Interviewer: A tryptophan sits at one end of this site on type II secretion system protein M from Stenotrophomonas humi.

The target is: MQHLRANAARLVAGGQLAAQMNATDLSAMLAASAGKHGLSIALLQPRPDQRIAVTLSGHPSAVVAWLEELQNAGVAMTELTLAQGEDGSWKGDMLLSGPGS

The starting 94-residue minibinder is: MSFRFSLELGDGSSEDEIIIRLFDVMIRFIERELSPKSDPETLRQALRTLERIYRILKKAYKKSKDPEVRKAILRLARRIKKTIRKVRRKLKSQ

Predicted structure:
Amino acid sequence: MQHLRANAARLVAGGQLAAQMNATDLSAMLAASAGKHGLSIALLQPRPDQRIAVTLSGHPSAVVAWLEELQNAGVAMTELTLAQGEDGSWKGDMLLSGPGS
Amino acid sequence: MSFRFSLELGDGSSEDEIIIRLFDVMIRFIERELSPKSDPETLRQALRTLERIYRILKKAYKKSKDPEVRKAILRLARRIKKTIRKVRRKLKSQ
């Protein structure tokens, strides 16, 4: 059965459509996309409310490009802390949730 | 829900273009959380965050000597003021 059709059925039947991308799927996507941008993930921790706490570091342009990718993918973000390290890299702490949350 | 944004970035330590792109994407994240059905607390938190970003942009504008950077900051500031007005209207209607 096609993934899209199963998700659509869950959307109609359950009314809990935001959970179509569960914490496991979201975590995998965040890790893969961060790795694609060359970012180092220090923490990727699922929360009970289907949100993911992420701590990472990397080059400023890579952090911004990654955030742009997440925004374009429909990921929601409610918390963001960015700090510049001594080597000029950025460290970020954020709280993210899946598309349609 | 909280919109907590904290930036501890040094003066002139990153290219202005990167900072402008950062603020643009942050505003887009905030705007997504603003819907016709947003509850008043969500709207108030978004408003506080937008007002903080606006103050940061005003400070950056005063410090910048580069005309292109100043123009980009003004464009972002206009966008955020428009969003602030929308949020305030929604809060007033509730």

How do they meet?

Designer: All structures and outcomes here are computed predictions, untested by experiment. The binder's first strand pairs with the target's strand from T78 to Q84, while its first helix lies against the target's helix and that tryptophan, W90. The binder residues we discuss are numbered below 40, the target's from 60 upward. Each design is compared with the best so far, the reference.

Interviewer: In which direction does M1S+D24A push binding?

Designer: Upward, in the prediction, so this becomes the reference. Position 1 gives up its contact with target T78, while binder F5 and E33 now reach that threonine and R32 reaches A76. Position 24 has no lasting target contact either way. Neither mutation can be credited alone.

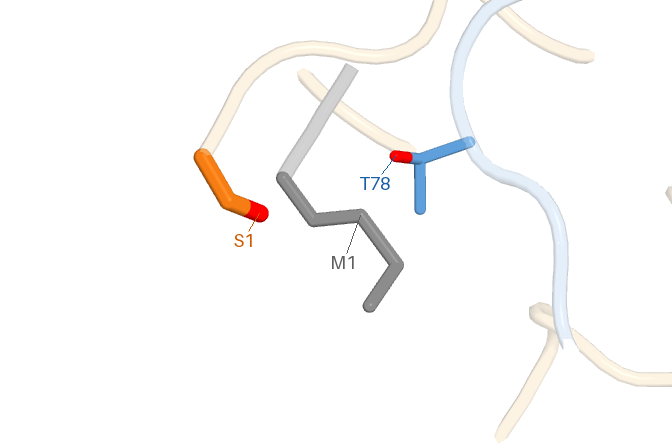
M1S near target T78, with the old side chain gray, the new one orange and the target blue. Dashes in these pictures mark polar contacts in a single prediction; the text follows the consensus of the predictions, so the two can differ.

Interviewer: Would F5G+E15D bind less well than the reference?

Designer: Yes, it is predicted to. F5 rests against the target from M77 to L80, whereas glycine only grazes L80. Position 15 stays off the interface, so the missing ring is the likelier cause.

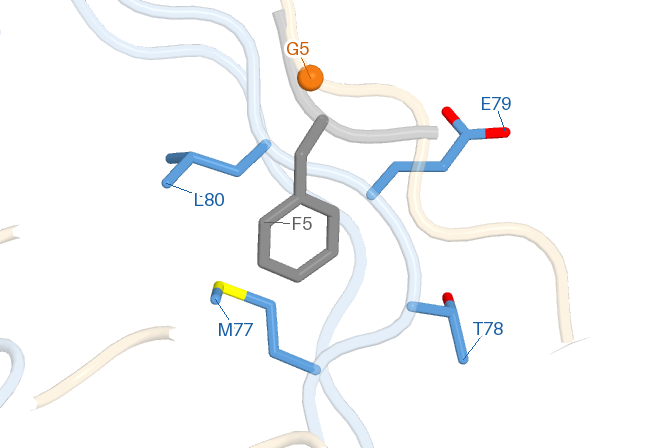
F5G beside target M77, T78, E79 and L80.

Interviewer: Would S6Q+L7M be preferred?

Designer: No, predicted binding is similar, and the reference stays. Q6 keeps the backbone hydrogen bonds to target L80 and L82, which need no particular side chain. M7 makes lighter contact with L82 than leucine does, at no evident cost.

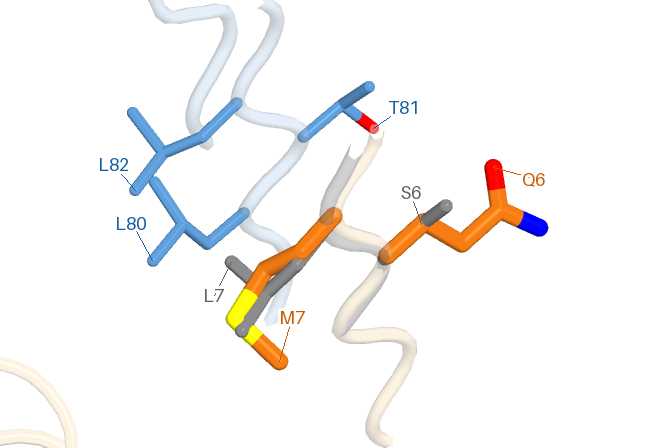
S6Q+L7M along target L80, T81 and L82.

Interviewer: What would you expect from L9Y+I18M?

Designer: Expect weaker binding. L9 nestles against target L82, A83, Q84 and W90, but tyrosine only brushes Q84. M18 trades W90 for V64. Both mutations withdraw contact from the tryptophan, which may explain the decline.

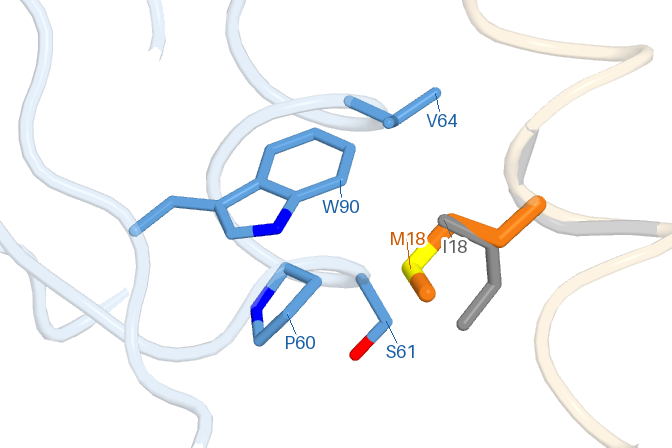
I18M among target P60, S61, V64 and W90.

Interviewer: How would you describe the impact of R4Y+E8R?

Designer: Negligible, as modelled. Both positions keep their backbone hydrogen bonds, 4 to target T78 and L80, and 8 to L82 and Q84. The pairing apparently tolerates removing one charge and reversing another.

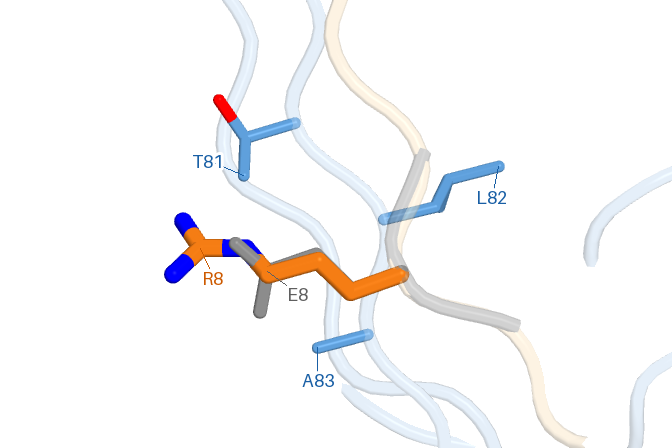
E8R beside target T81, L82 and A83.

Interviewer: Is F5Y+I19A worse at binding?

Designer: Yes, it is predicted to be worse. Tyrosine keeps only a faint touch on target L80, and A19 loses isoleucine's contact with W90. The added hydroxyl may suit the greasy patch around M77 and L80 poorly, though either mutation could be responsible.

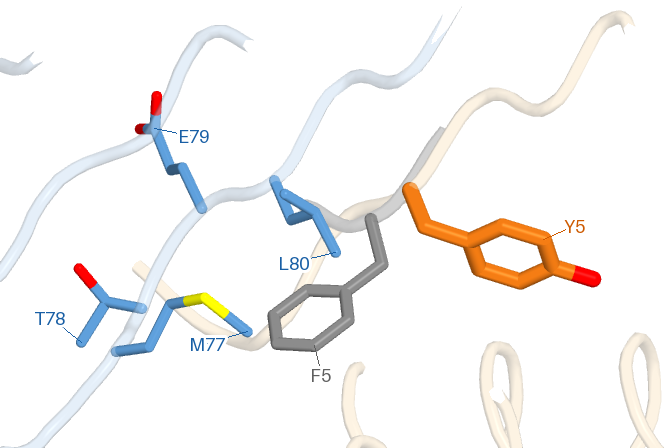
F5Y beside target M77 through L80.

Interviewer: Which way does E8M+V25W move binding?

Designer: Downward, by prediction. M8 preserves the strand pairing. W25 keeps valine's neighbors, target L67, E68 and Q71, adds hydrogen bonds, and reaches M77 and L80. Meanwhile binder F5 loses M77 and T78, so the bulky indole may be crowding it out.

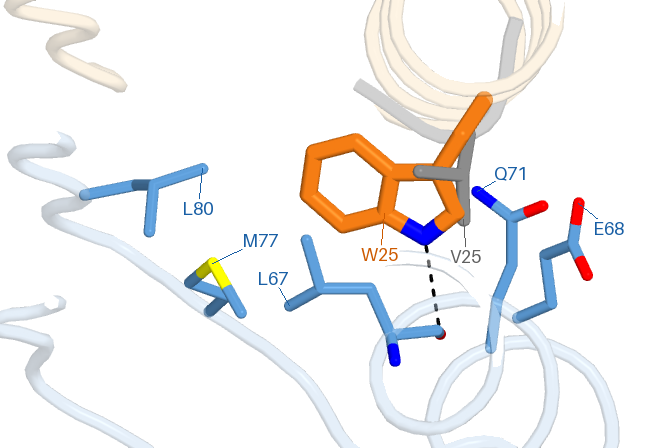
V25W among target L67, E68, Q71, M77 and L80.

Interviewer: Would E15N+F29A bind less well?

Designer: No, it is expected to bind about as well. F29 touches target L67, L70, Q71, A76 and M77, while alanine keeps only M77, and position 15 remains uninvolved. Other contacts shift, but they don't explain why losing the ring is tolerated.

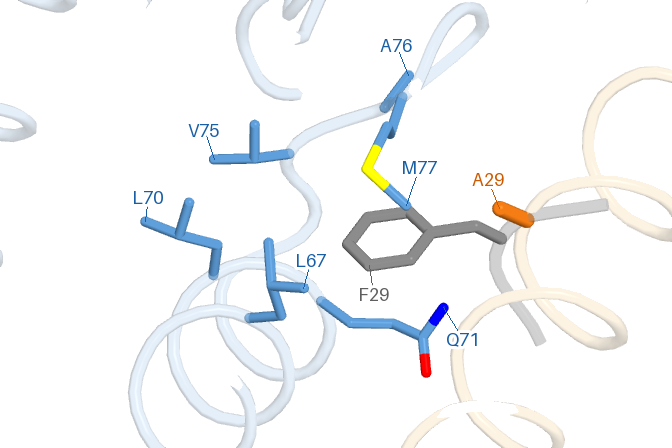
F29A facing target L67, L70, Q71 and M77.

Interviewer: Would R4K+F5K be preferred?

Designer: No, the reference has better predicted binding. Neither lysine holds on to the target, and the backbone bonds from positions 4 and 6 disappear. Since position 4 accepts tyrosine, a charge replacing the hydrophobic F5 is the stronger suspect.

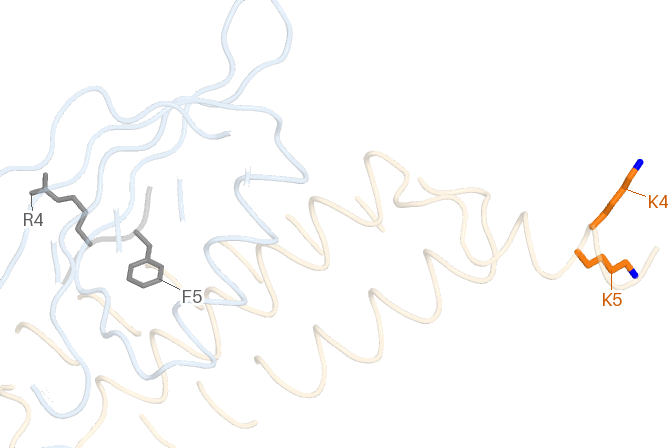
R4K+F5K, with the old binder laid onto the new pose.

Interviewer: What would you expect from F5R+R21F?

Designer: Expect much weaker binding, in a different pose. R5 merely skims target L80, and F21 now lies against that leucine, giving up arginine's contact with V64 and salt bridge to E68. Disturbing strand and helix together may account for the size of the drop.

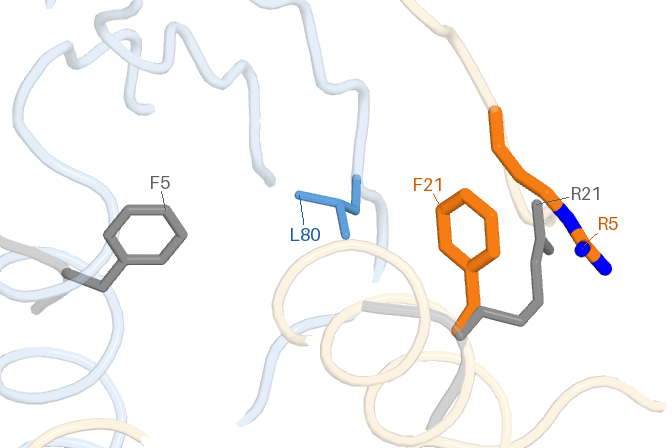
F5R+R21F near target L80, with the old binder laid onto the new pose.

Interviewer: What is the impact of L22K+R32E?

Designer: Strongly negative, as computed, and no reliable arrangement emerges. In the reference, L22 sits against hydrophobic target V64, L82 and W90, and R32 hydrogen-bonds to the backbone of Q71 and V75. Burying lysine is costly, and glutamate cannot donate those bonds, so both could contribute.

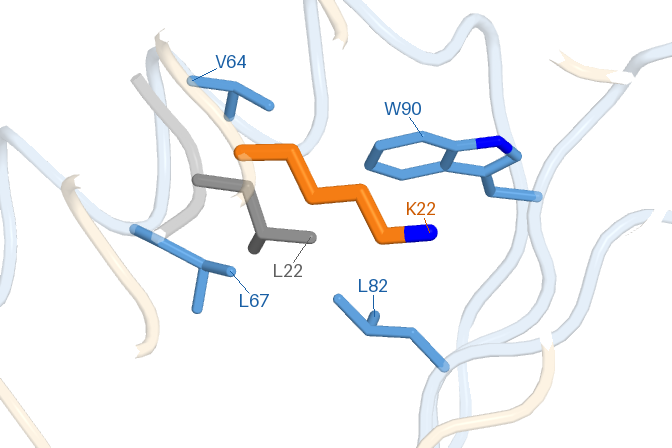
L22K with target V64, L67, L82 and W90.

Interviewer: Is E8N+I19V worse than the reference?

Designer: No, it is predicted to be equivalent. N8 retains the backbone bonds to target L82 and Q84. V19 loses touch with W90, suggesting that this contact is dispensable and that F5Y is the likelier problem in F5Y+I19A.

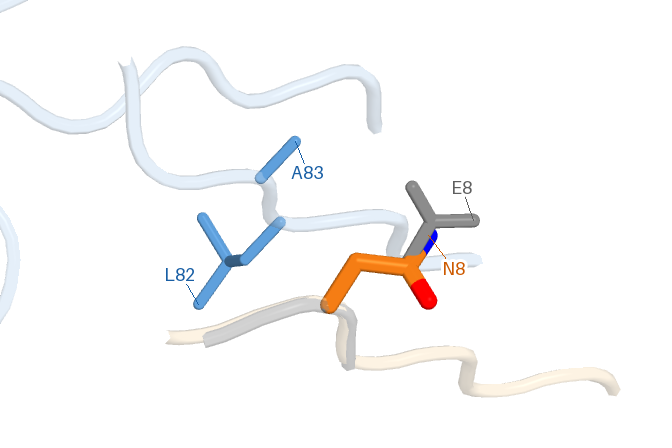
E8N beside target L82 and A83.

Interviewer: In which direction does P36K+S38P push binding?

Designer: Upward, according to the prediction, and this design becomes the reference. P36 has no stable target contact, but lysine reaches from the loop to hydrogen-bond with the backbone of S101, the target's last residue. Position 38 stays clear of the target, though proline might stiffen the loop. Their contributions cannot be separated.

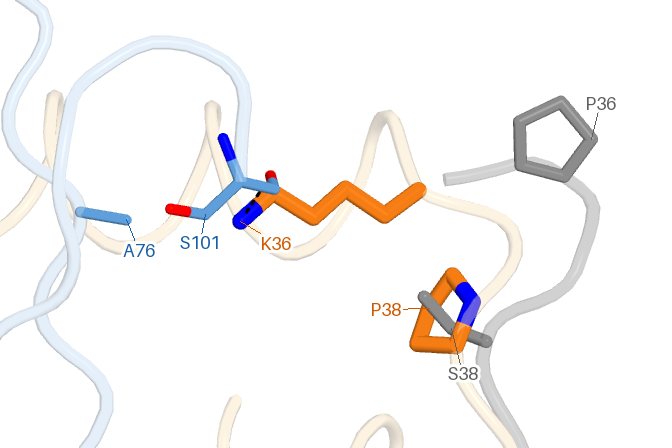
P36K+S38P near target A76 and S101, with the old binder laid onto the new pose.

Interviewer: Would L9I+I18T bind less well?

Designer: No, about as well, in the model. Isoleucine keeps leucine's contacts with target L82, A83, Q84 and W90, plausibly because it is similarly sized and hydrophobic. T18 retains P60 and lets go of S61.

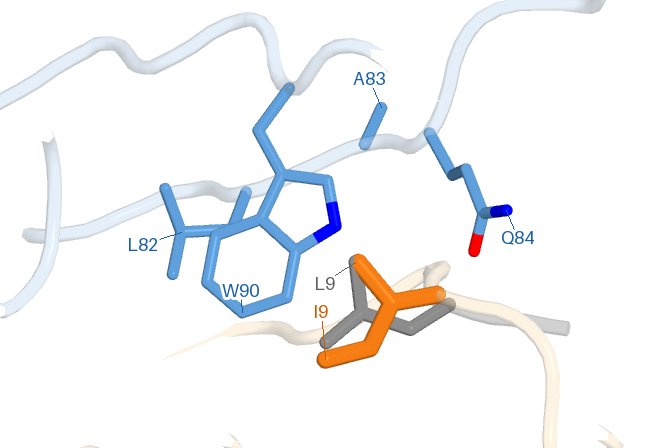
L9I against target L82, A83, Q84 and W90.

Interviewer: Would S6E+L9I be preferred?

Designer: No, neither it nor the reference has a predicted edge. E6 maintains the strand pairing. Here I9 loses target A83 and Q84 but holds L82 and W90, perhaps the partners that matter most.

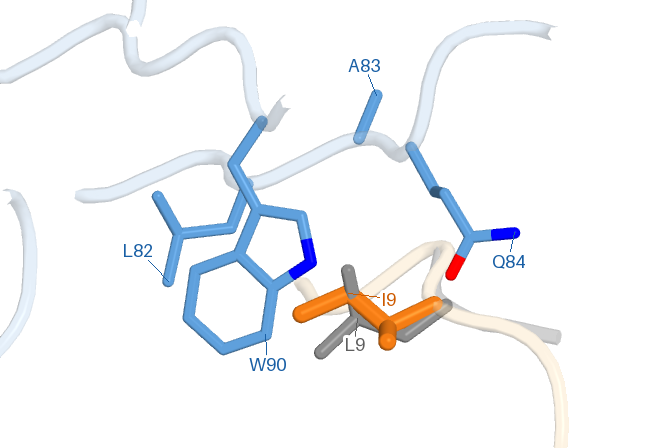
L9I near target L82, A83, Q84 and W90.

Interviewer: What would you expect from S13I+F29L?

Designer: Expect weaker binding. I13 replaces serine's hydrogen bond to target Q84 with simple contact, L29 keeps only M77, and binder F5 loses M77 and T78. Because alanine is tolerated at 29, losing the ring is an insufficient explanation. The missing hydrogen bond or leucine's shape may matter.

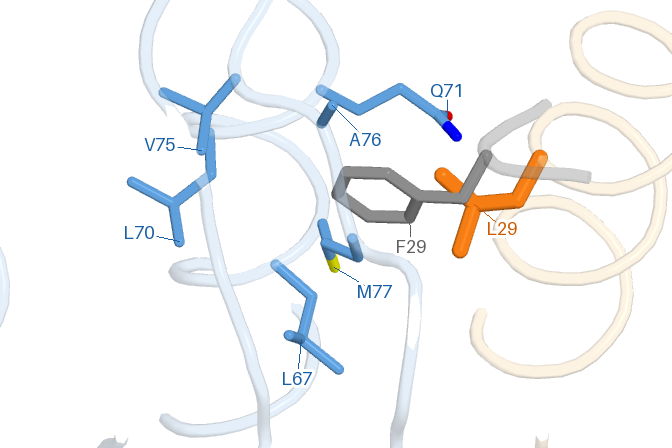
F29L facing target L67, L70, Q71 and M77.

Interviewer: How would you describe the impact of R4E+F5R?

Designer: Negative, by prediction. The pose shifts, E4 touches only target T81, R5 has no lasting contact, and positions 4 and 6 lose their backbone pairing. As with lysine, a charge at 5 seems to peel the strand away.

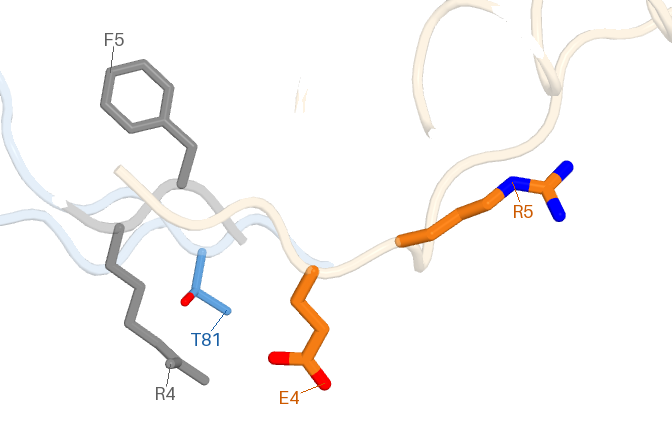
R4E+F5R near target T81, with the old binder laid onto the new pose.

Interviewer: Which design comes out best overall?

Designer: The one carrying M1S+D24A+P36K+S38P, predicted to bind better than the start, with a confidently modelled interface.

Its sequence is: SSFRFSLELGDGSSEDEIIIRLFAVMIRFIERELSKKPDPETLRQALRTLERIYRILKKAYKKSKDPEVRKAILRLARRIKKTIRKVRRKLKSQ

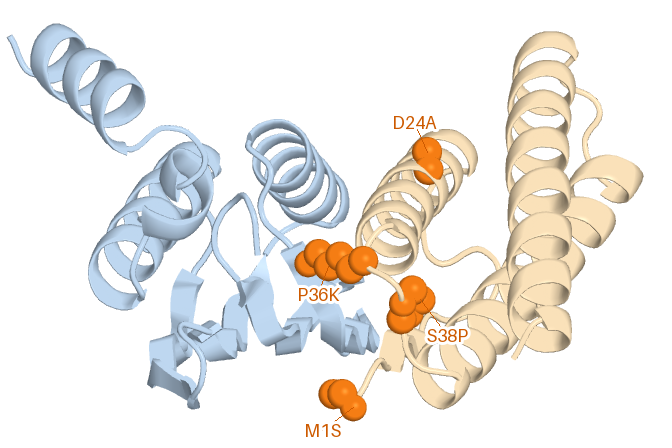
The final complex, with the target pale blue, the binder pale orange and the side chains that differ from the start as orange spheres.

Interviewer: What does this target want from a binder?

Designer: The predictions favor a strand paired through the backbone of binder positions 4, 6 and 8, where side chains can vary. They favor phenylalanine at 5, against target M77 and L80. Every design with glycine, tyrosine, lysine or arginine there fares worse, although each carries a second mutation. Position 9 suits leucine or isoleucine against target L82 and W90.

Along the helix, they favor keeping hydrophobic L22, compact V25, R21 opposite target E68, and R32 donating hydrogen bonds to the target's backbone, all inferred from paired mutations. Positions 18, 19 and 29 accept some smaller residues. Around the edges, they favor keeping S13 and adopting S1 with A24 and K36 with P38. They argue against charges at 5 or 22 and bulky aromatics at 9 or 25, even when a larger side chain touches more of the target.